# A helical minibinder against the glycine cleavage system H protein

The H protein is a small lipoyl-bearing carrier that shuttles intermediates between the enzymes of glycine breakdown.

Target sequence: MSLPESFSYSEDHEWIDAIADSAAGATVKVGITSVATDRLGEVVFAELPQVGDSVEAGETCGEVESTKSVSDLYSPVTGTVTAVNDAVHDDYSIINNDPFGDGWLFEVEVESVGKLLTADEYAEANGV

Starting design, a 64-residue minibinder: SEWEEEEEEFRAYINVYRRVRERLNRSDGSRAERLRRELERFKKFIKKKFPKFKDYGLFDLLDQ

Modelled complex:
Amino acid sequence: MSLPESFSYSEDHEWIDAIADSAAGATVKVGITSVATDRLGEVVFAELPQVGDSVEAGETCGEVESTKSVSDLYSPVTGTVTAVNDAVHDDYSIINNDPFGDGWLFEVEVESVGKLLTADEYAEANGV
Amino acid sequence: SEWEEEEEEFRAYINVYRRVRERLNRSDGSRAERLRRELERFKKFIKKKFPKFKDYGLFDLLDQ
Repeated sequence: MSLPESFSYSEDHEWIDAIADSAAGATVKVGITSVATDRLGEVVFAELPQVGDSVEAGETCGEVESTKSVSDLYSPVTGTVTAVNDAVHDDYSIINNDPFGDGWLFEVEVESVGKLLTADEYAEANGV
Repeated sequence: SEWEEEEEEFRAYINVYRRVRERLNRSDGSRAERLRRELERFKKFIKKKFPKFKDYGLFDLLDQ
């Protein structure tokens, strides 16, 4: 199990593909971690925000579902959604198969970050 | 059998579809519009994933 060192992580198991201190003013991808996908099982449905939506750090912005459970998406950042990964709608399992790469969910033009952990901090908190 | 295993998987997707539809029915405003669009995409995905069940009327379960 490998957590990208250049990403930042929320306690709610979401990531951004930037170091937290350099994220404001940037556009970042958002996804869920392998910890989240391991707990969910095979993802079969996702409700994602849309381009132009505002998201707020720490607040729900969507959901990811497996056959056995539902997990809310809590945005790791405050900002405006600039893209959504349409490949998810073609094959929801890419979220399981490549959570830190092709399984990204949406992009945000970041105003501010929420409480984010480094890869080492996130790994320690989740025993990985 | 392979048919029975695939039908069980299909019915699991139907259960998720129905769960999301119930959530839509209890939603309003922009959340409901988003769920409606996502649910339509999901219906198309299910039909594409399980095409053999079209000829057996099983897609009617999406409307029940």

The target site combines strand residues, including V44, F45, E47, E63 and E65, with nearby loops and a helical patch bearing H89, D90 and Y92. Two binder helices lie against this largely acidic surface. All structures and outcomes here come from computation, not from experiment. Each variant makes one edit to the current lead, the best design so far, and is compared with it.

## The second helix and the helical patch

Binder F42 rests against target V44, F45 and Y92. The predicted effect of F to T at position 42 is a reduction in binding. No reliable binding pose emerges, so the new contacts are unknown; threonine is probably too small to replace the ring.

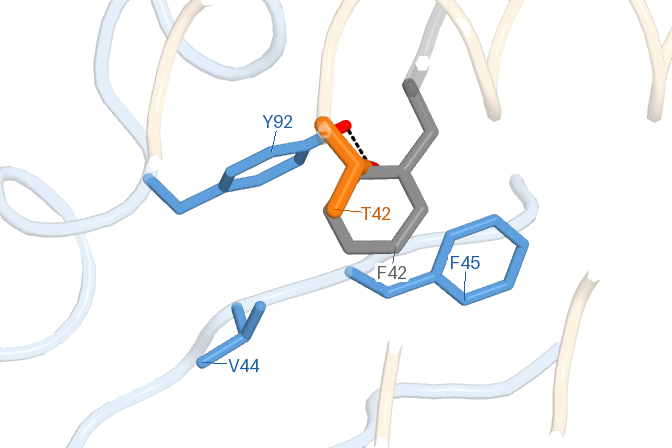
F to T at position 42 beside target V44, F45 and Y92, with the old side chain gray, the new one orange and target residues blue. In every panel, a dashed line is a polar contact in that particular model; the text goes by what most predictions agree on, which may be fewer bonds.

Binder R41 touches target H89 and hydrogen-bonds to it. Engineered into the current lead, R to T at position 41 is predicted to tighten binding, and the edit is kept. Threonine still lies against H89 without the hydrogen bond, suggesting that an uncharged contact serves better here than a long, flexible cation.

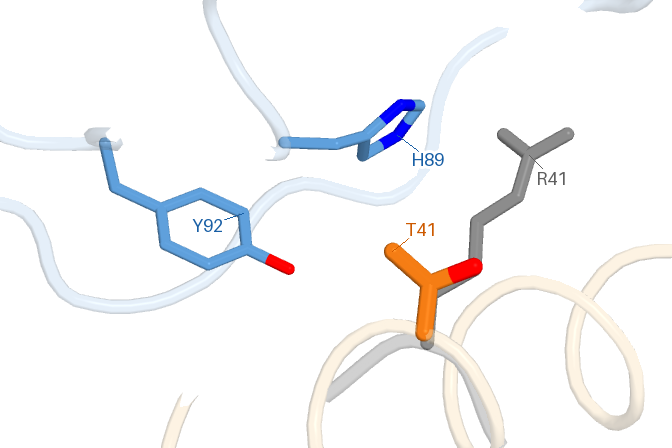
R to T at position 41, with target H89 and Y92.

Binder K48 has no lasting contact with the target. For K to R at position 48, the likely result is no real difference in predicted affinity, and lysine stays. Arginine hydrogen-bonds to the backbone of target H89, but at the interface's edge this may merely replace a bond to water.

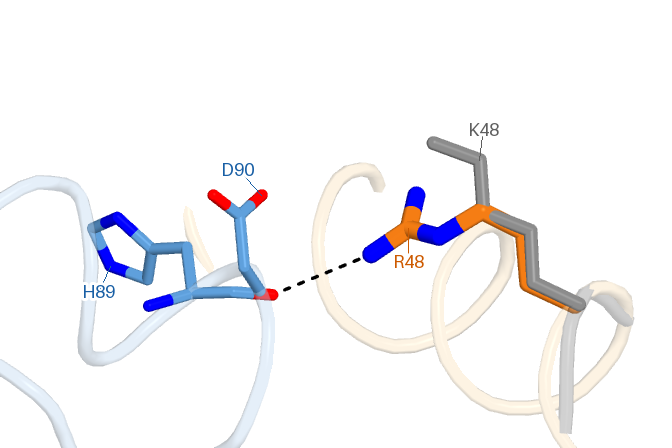
K to R at position 48, with target H89 and D90.

Binder F45 leans on target D90 and Y92. With F to L at position 45, the computed binding outlook is strongly negative. Leucine retains only Y92, and binder R34 and E38 lose their packing against target E47. The broad ring may help seat the whole helix.

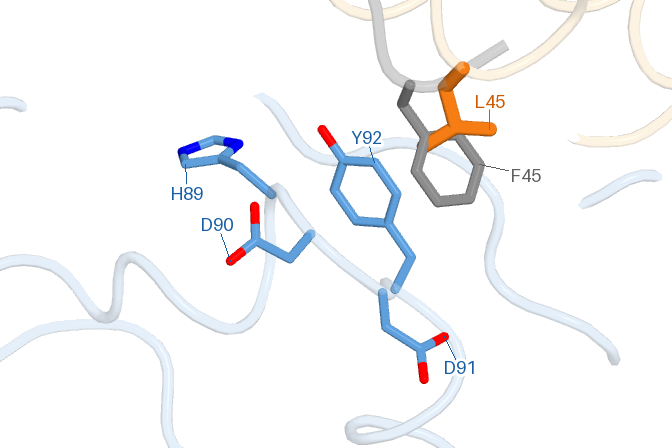
F to L at position 45, with target H89, D90, D91 and Y92.

F to A at position 45 removes that same ring from target D90 and Y92. The predicted effect is a large reduction in binding. Alanine makes no consistent contact, and distant interactions of binder R19, R31 and R34 lapse, again suggesting that the ring steadies the pose.

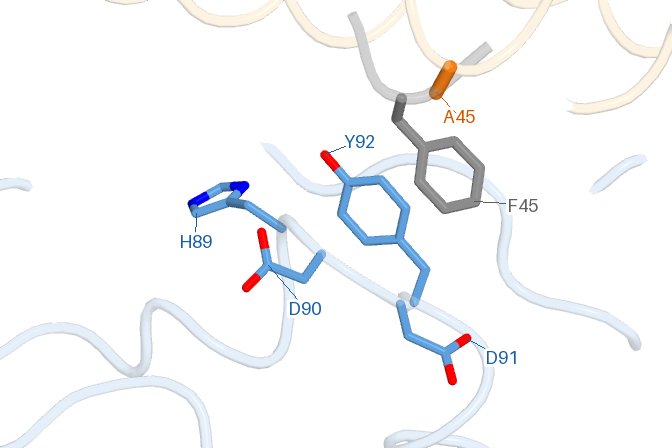
F to A at position 45, with target H89, D90, D91 and Y92.

## The acidic strands

Binder L35 sits against target E47. Introducing L to R at position 35 loosens binding in the model. Arginine keeps that contact and forms salt bridges with target E47 and E63. Binder R31 already pairs with both, so another charge may add less than leucine's nonpolar fit provides.

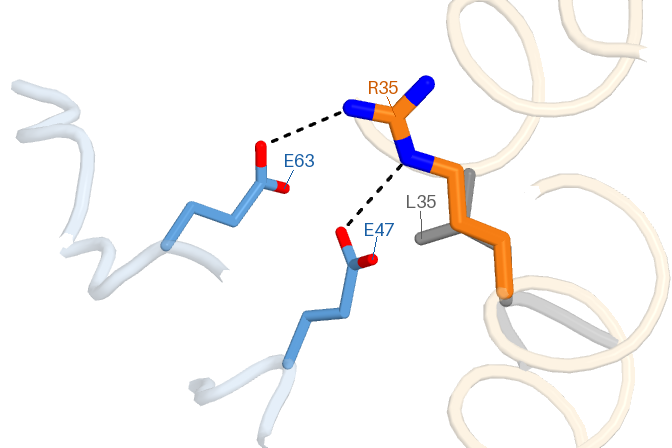
L to R at position 35, with target E47 and E63.

Binder E38 lies against target F45 and E47 and hydrogen-bonds to H89 and the L48 backbone. E to D at position 38 probably brings a large loss in predicted affinity. Aspartate keeps only the contact with target F45. The charge is unchanged, but a chain one carbon shorter apparently cannot reach either hydrogen-bond partner.

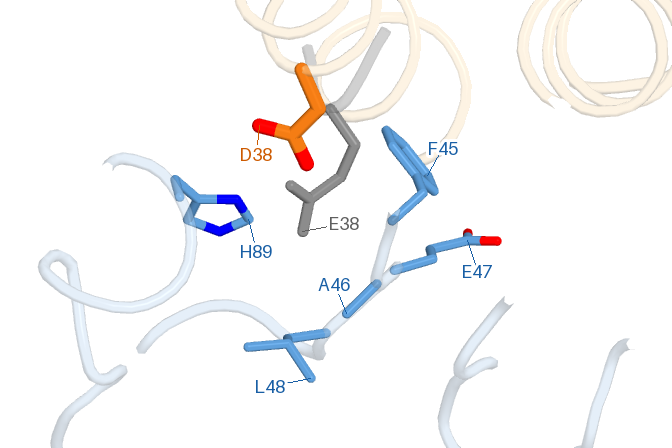
E to D at position 38, with target F45, E47, L48 and H89.

## Around target V44 and H89

On the first helix, binder Y13 meets target V44. For Y to I at position 13, the computed outlook is positive, and isoleucine joins T41 in the current lead. It also meets V44, while binder F45 shifts from target D90 to D91. A compact aliphatic group may fit valine better, though the contacts alone do not establish why.

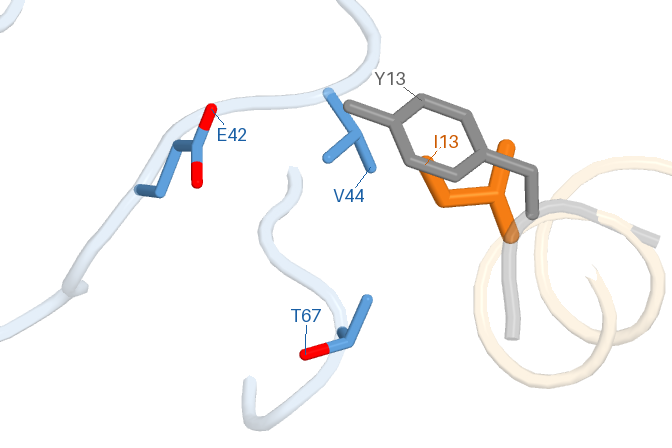
Y to I at position 13, with target E42, V44 and T67.

F to E at position 42 replaces the binder ring lying on target V44, F45 and Y92. The modelled effect is a large reduction in binding. Glutamate touches target F45 and hydrogen-bonds to Y92 but loses V44. Burying a charge on this hydrophobic patch probably costs more than the bond returns.

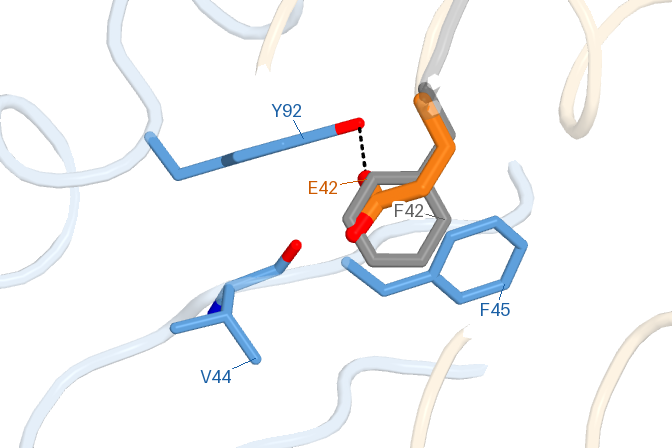
F to E at position 42, with target V44, F45 and Y92.

Binder T41 rests on target H89. Built into the current lead, T to Y at position 41 is predicted to strengthen binding, and tyrosine is carried forward. The partner is still H89. Tyrosine is uncharged like threonine, and its ring plausibly offers the histidine a broader surface.

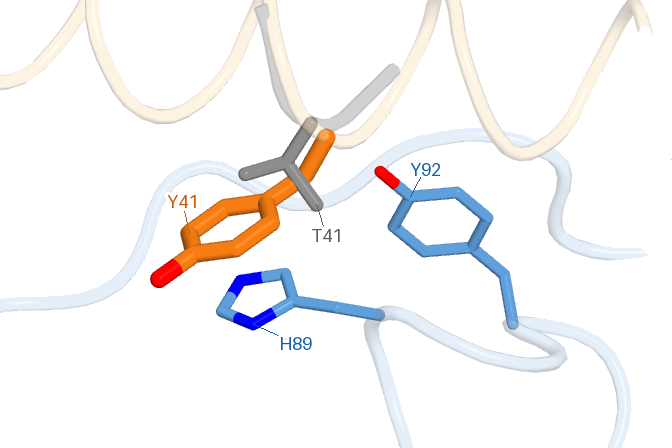
T to Y at position 41, with target H89 and Y92.

## The flanks of the site

Binder R19 forms a salt bridge with target E65. R to Q at position 19 probably leaves predicted affinity about the same, and arginine remains. Glutamine finds no regular partner. The bridge may be dispensable because binder R23 also pairs with E65.

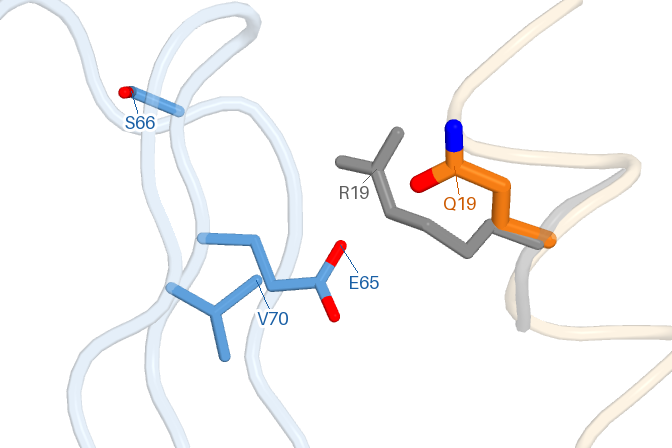
R to Q at position 19, with target E65, S66 and V70.

Binder F45 now contacts target D91 and Y92. With F to E at position 45, the modelled outlook is negative. Glutamate still touches Y92, and the backbone of binder F42 gains a hydrogen bond to that residue. However, the ring is gone and the new charge sits near target D91, which likely repels it.

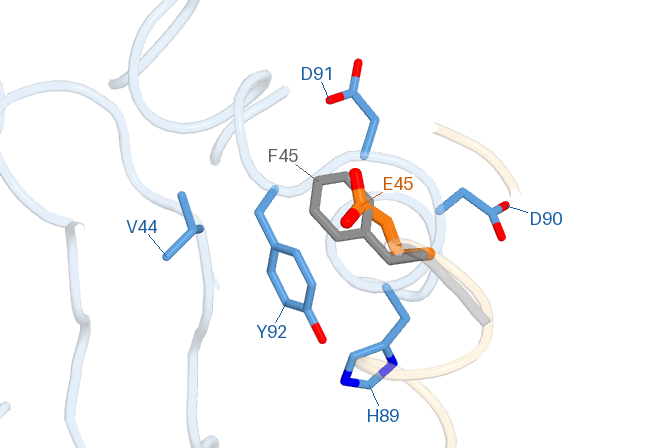
F to E at position 45, with target D90, D91 and Y92.

L to F at position 35 enlarges the binder side chain resting on target E47. The computed effect is a reduction in binding. Phenylalanine touches both E47 and E63, but binder R31 loses its salt bridge to E63 and R23 no longer packs there. The ring may crowd its neighbours.

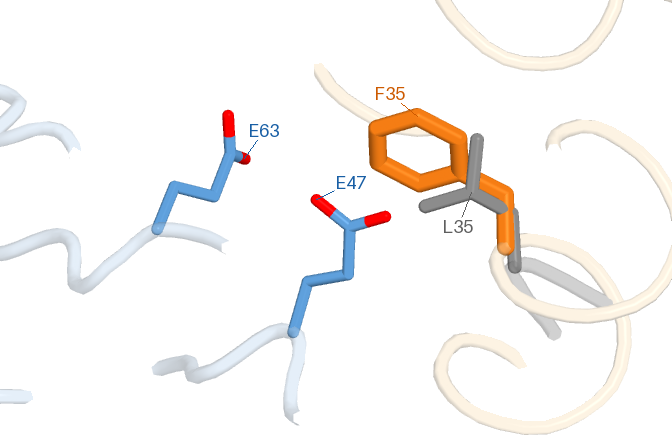
L to F at position 35, with target E47 and E63.

F to L at position 45 recurs, now in a lead carrying I13 and Y41, where the ring touches target D91 and Y92. The edit is predicted to loosen binding, though less severely than before. Leucine reaches target H89, D90 and Y92, yet these contacts apparently do not substitute for a flat aromatic face.

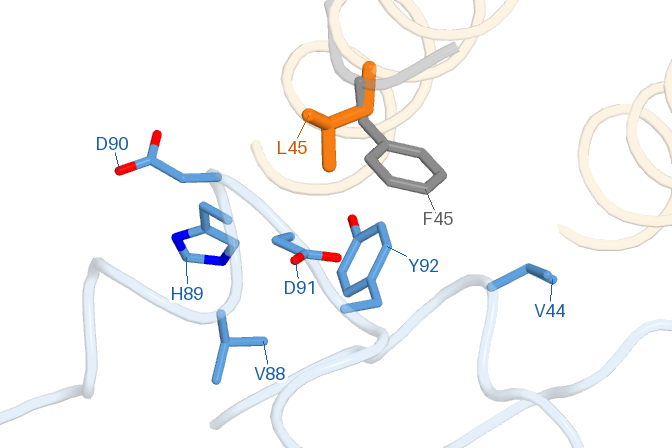
F to L at position 45, with target H89, D90, D91 and Y92.

## The middle of the second helix

Y differs from F by one hydroxyl, which F to Y at position 42 adds to the binder ring against target V44, F45 and Y92. The likely result is a large loss in predicted affinity. Tyrosine keeps those contacts and hydrogen-bonds to the V44 backbone, but binder A12 and V16 lose touch with target T67. Accommodating the hydroxyl may displace the first helix.

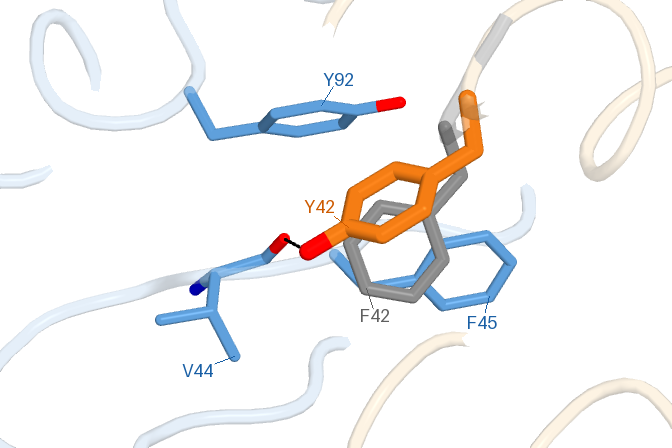
F to Y at position 42, with target V44, F45 and Y92.

Binder E38 links target F45, E47, H89 and the L48 backbone. For E to R at position 38, the computed outlook is strongly negative. Arginine keeps target F45 and H89 and forms a salt bridge with D86, but loses E47 and L48. Aspartate lost the L48 bond too, which suggests that it matters: a backbone NH needs an acceptor at the right distance.

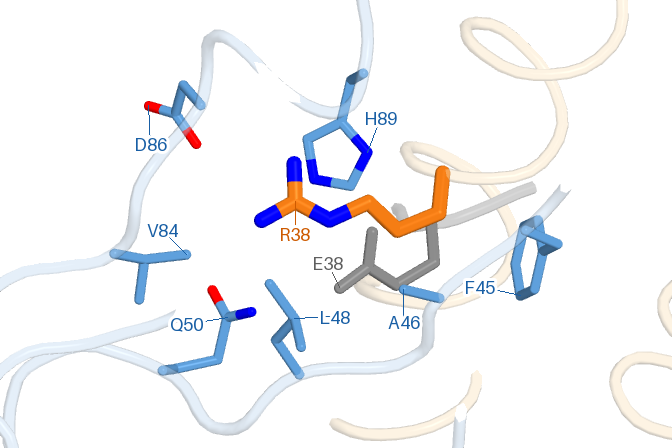
E to R at position 38, with target F45, L48, D86 and H89.

L to H at position 35 puts a polar ring where the binder's leucine meets target E47. The predicted effect is a reduction in binding. Histidine only grazes E47, and salt bridges from binder R31 to target E63 and from R34 to E47 disappear. Leucine's shape seems to support this charged network best.

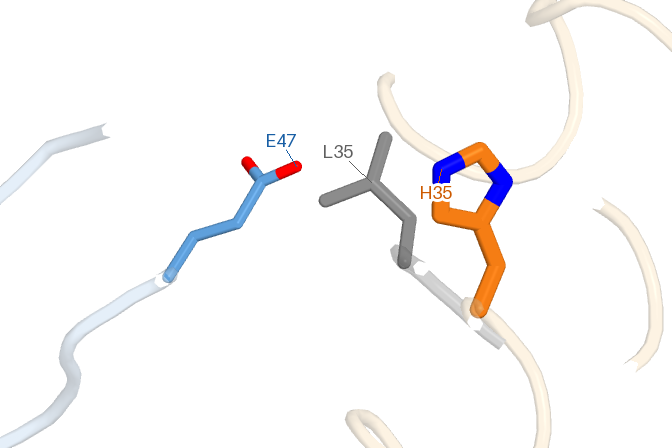
L to H at position 35, with target E47.

## What the target asks of a binder

The best design differs from the start by Y to I at position 13 and R to Y at position 41, the latter by way of threonine. Its predicted binding is far better than the start's, and its interface is modelled with confidence.

Final design: SEWEEEEEEFRAIINVYRRVRERLNRSDGSRAERLRRELEYFKKFIKKKFPKFKDYGLFDLLDQ

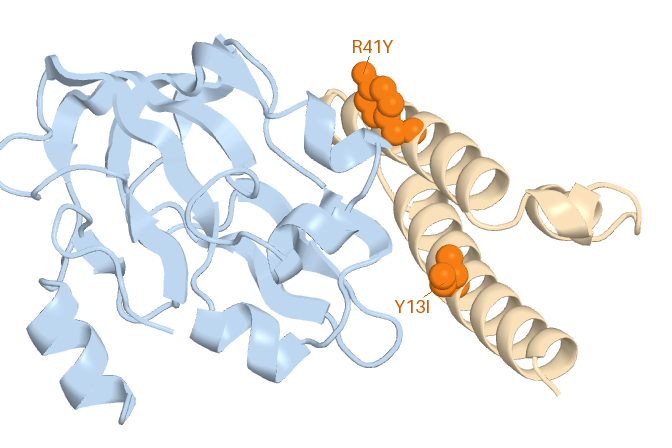
The final complex, with the target pale blue, the binder pale orange and side chains that differ from the start as orange spheres.

The predictions favor phenylalanine at binder position 42, against target V44, F45 and Y92, and at position 45, against D91 and Y92. Binder position 38 needs glutamate's reach to target H89 and the L48 backbone, and position 35 prefers leucine against E47. Isoleucine at 13 suits target V44, and tyrosine at 41 suits H89. Binder R23, R31 and R34 pair with the target's acids, though they are not varied here, while positions 19 and 48 tolerate the substitutions tried.

The predictions disfavor small or polar replacements for either phenylalanine, even an added hydroxyl at binder position 42, as well as a shorter or positive side chain at 38 and a ring or arginine at 35. Although the site is acidic, new salt bridges and hydrogen bonds are not predicted to compensate for disturbed packing.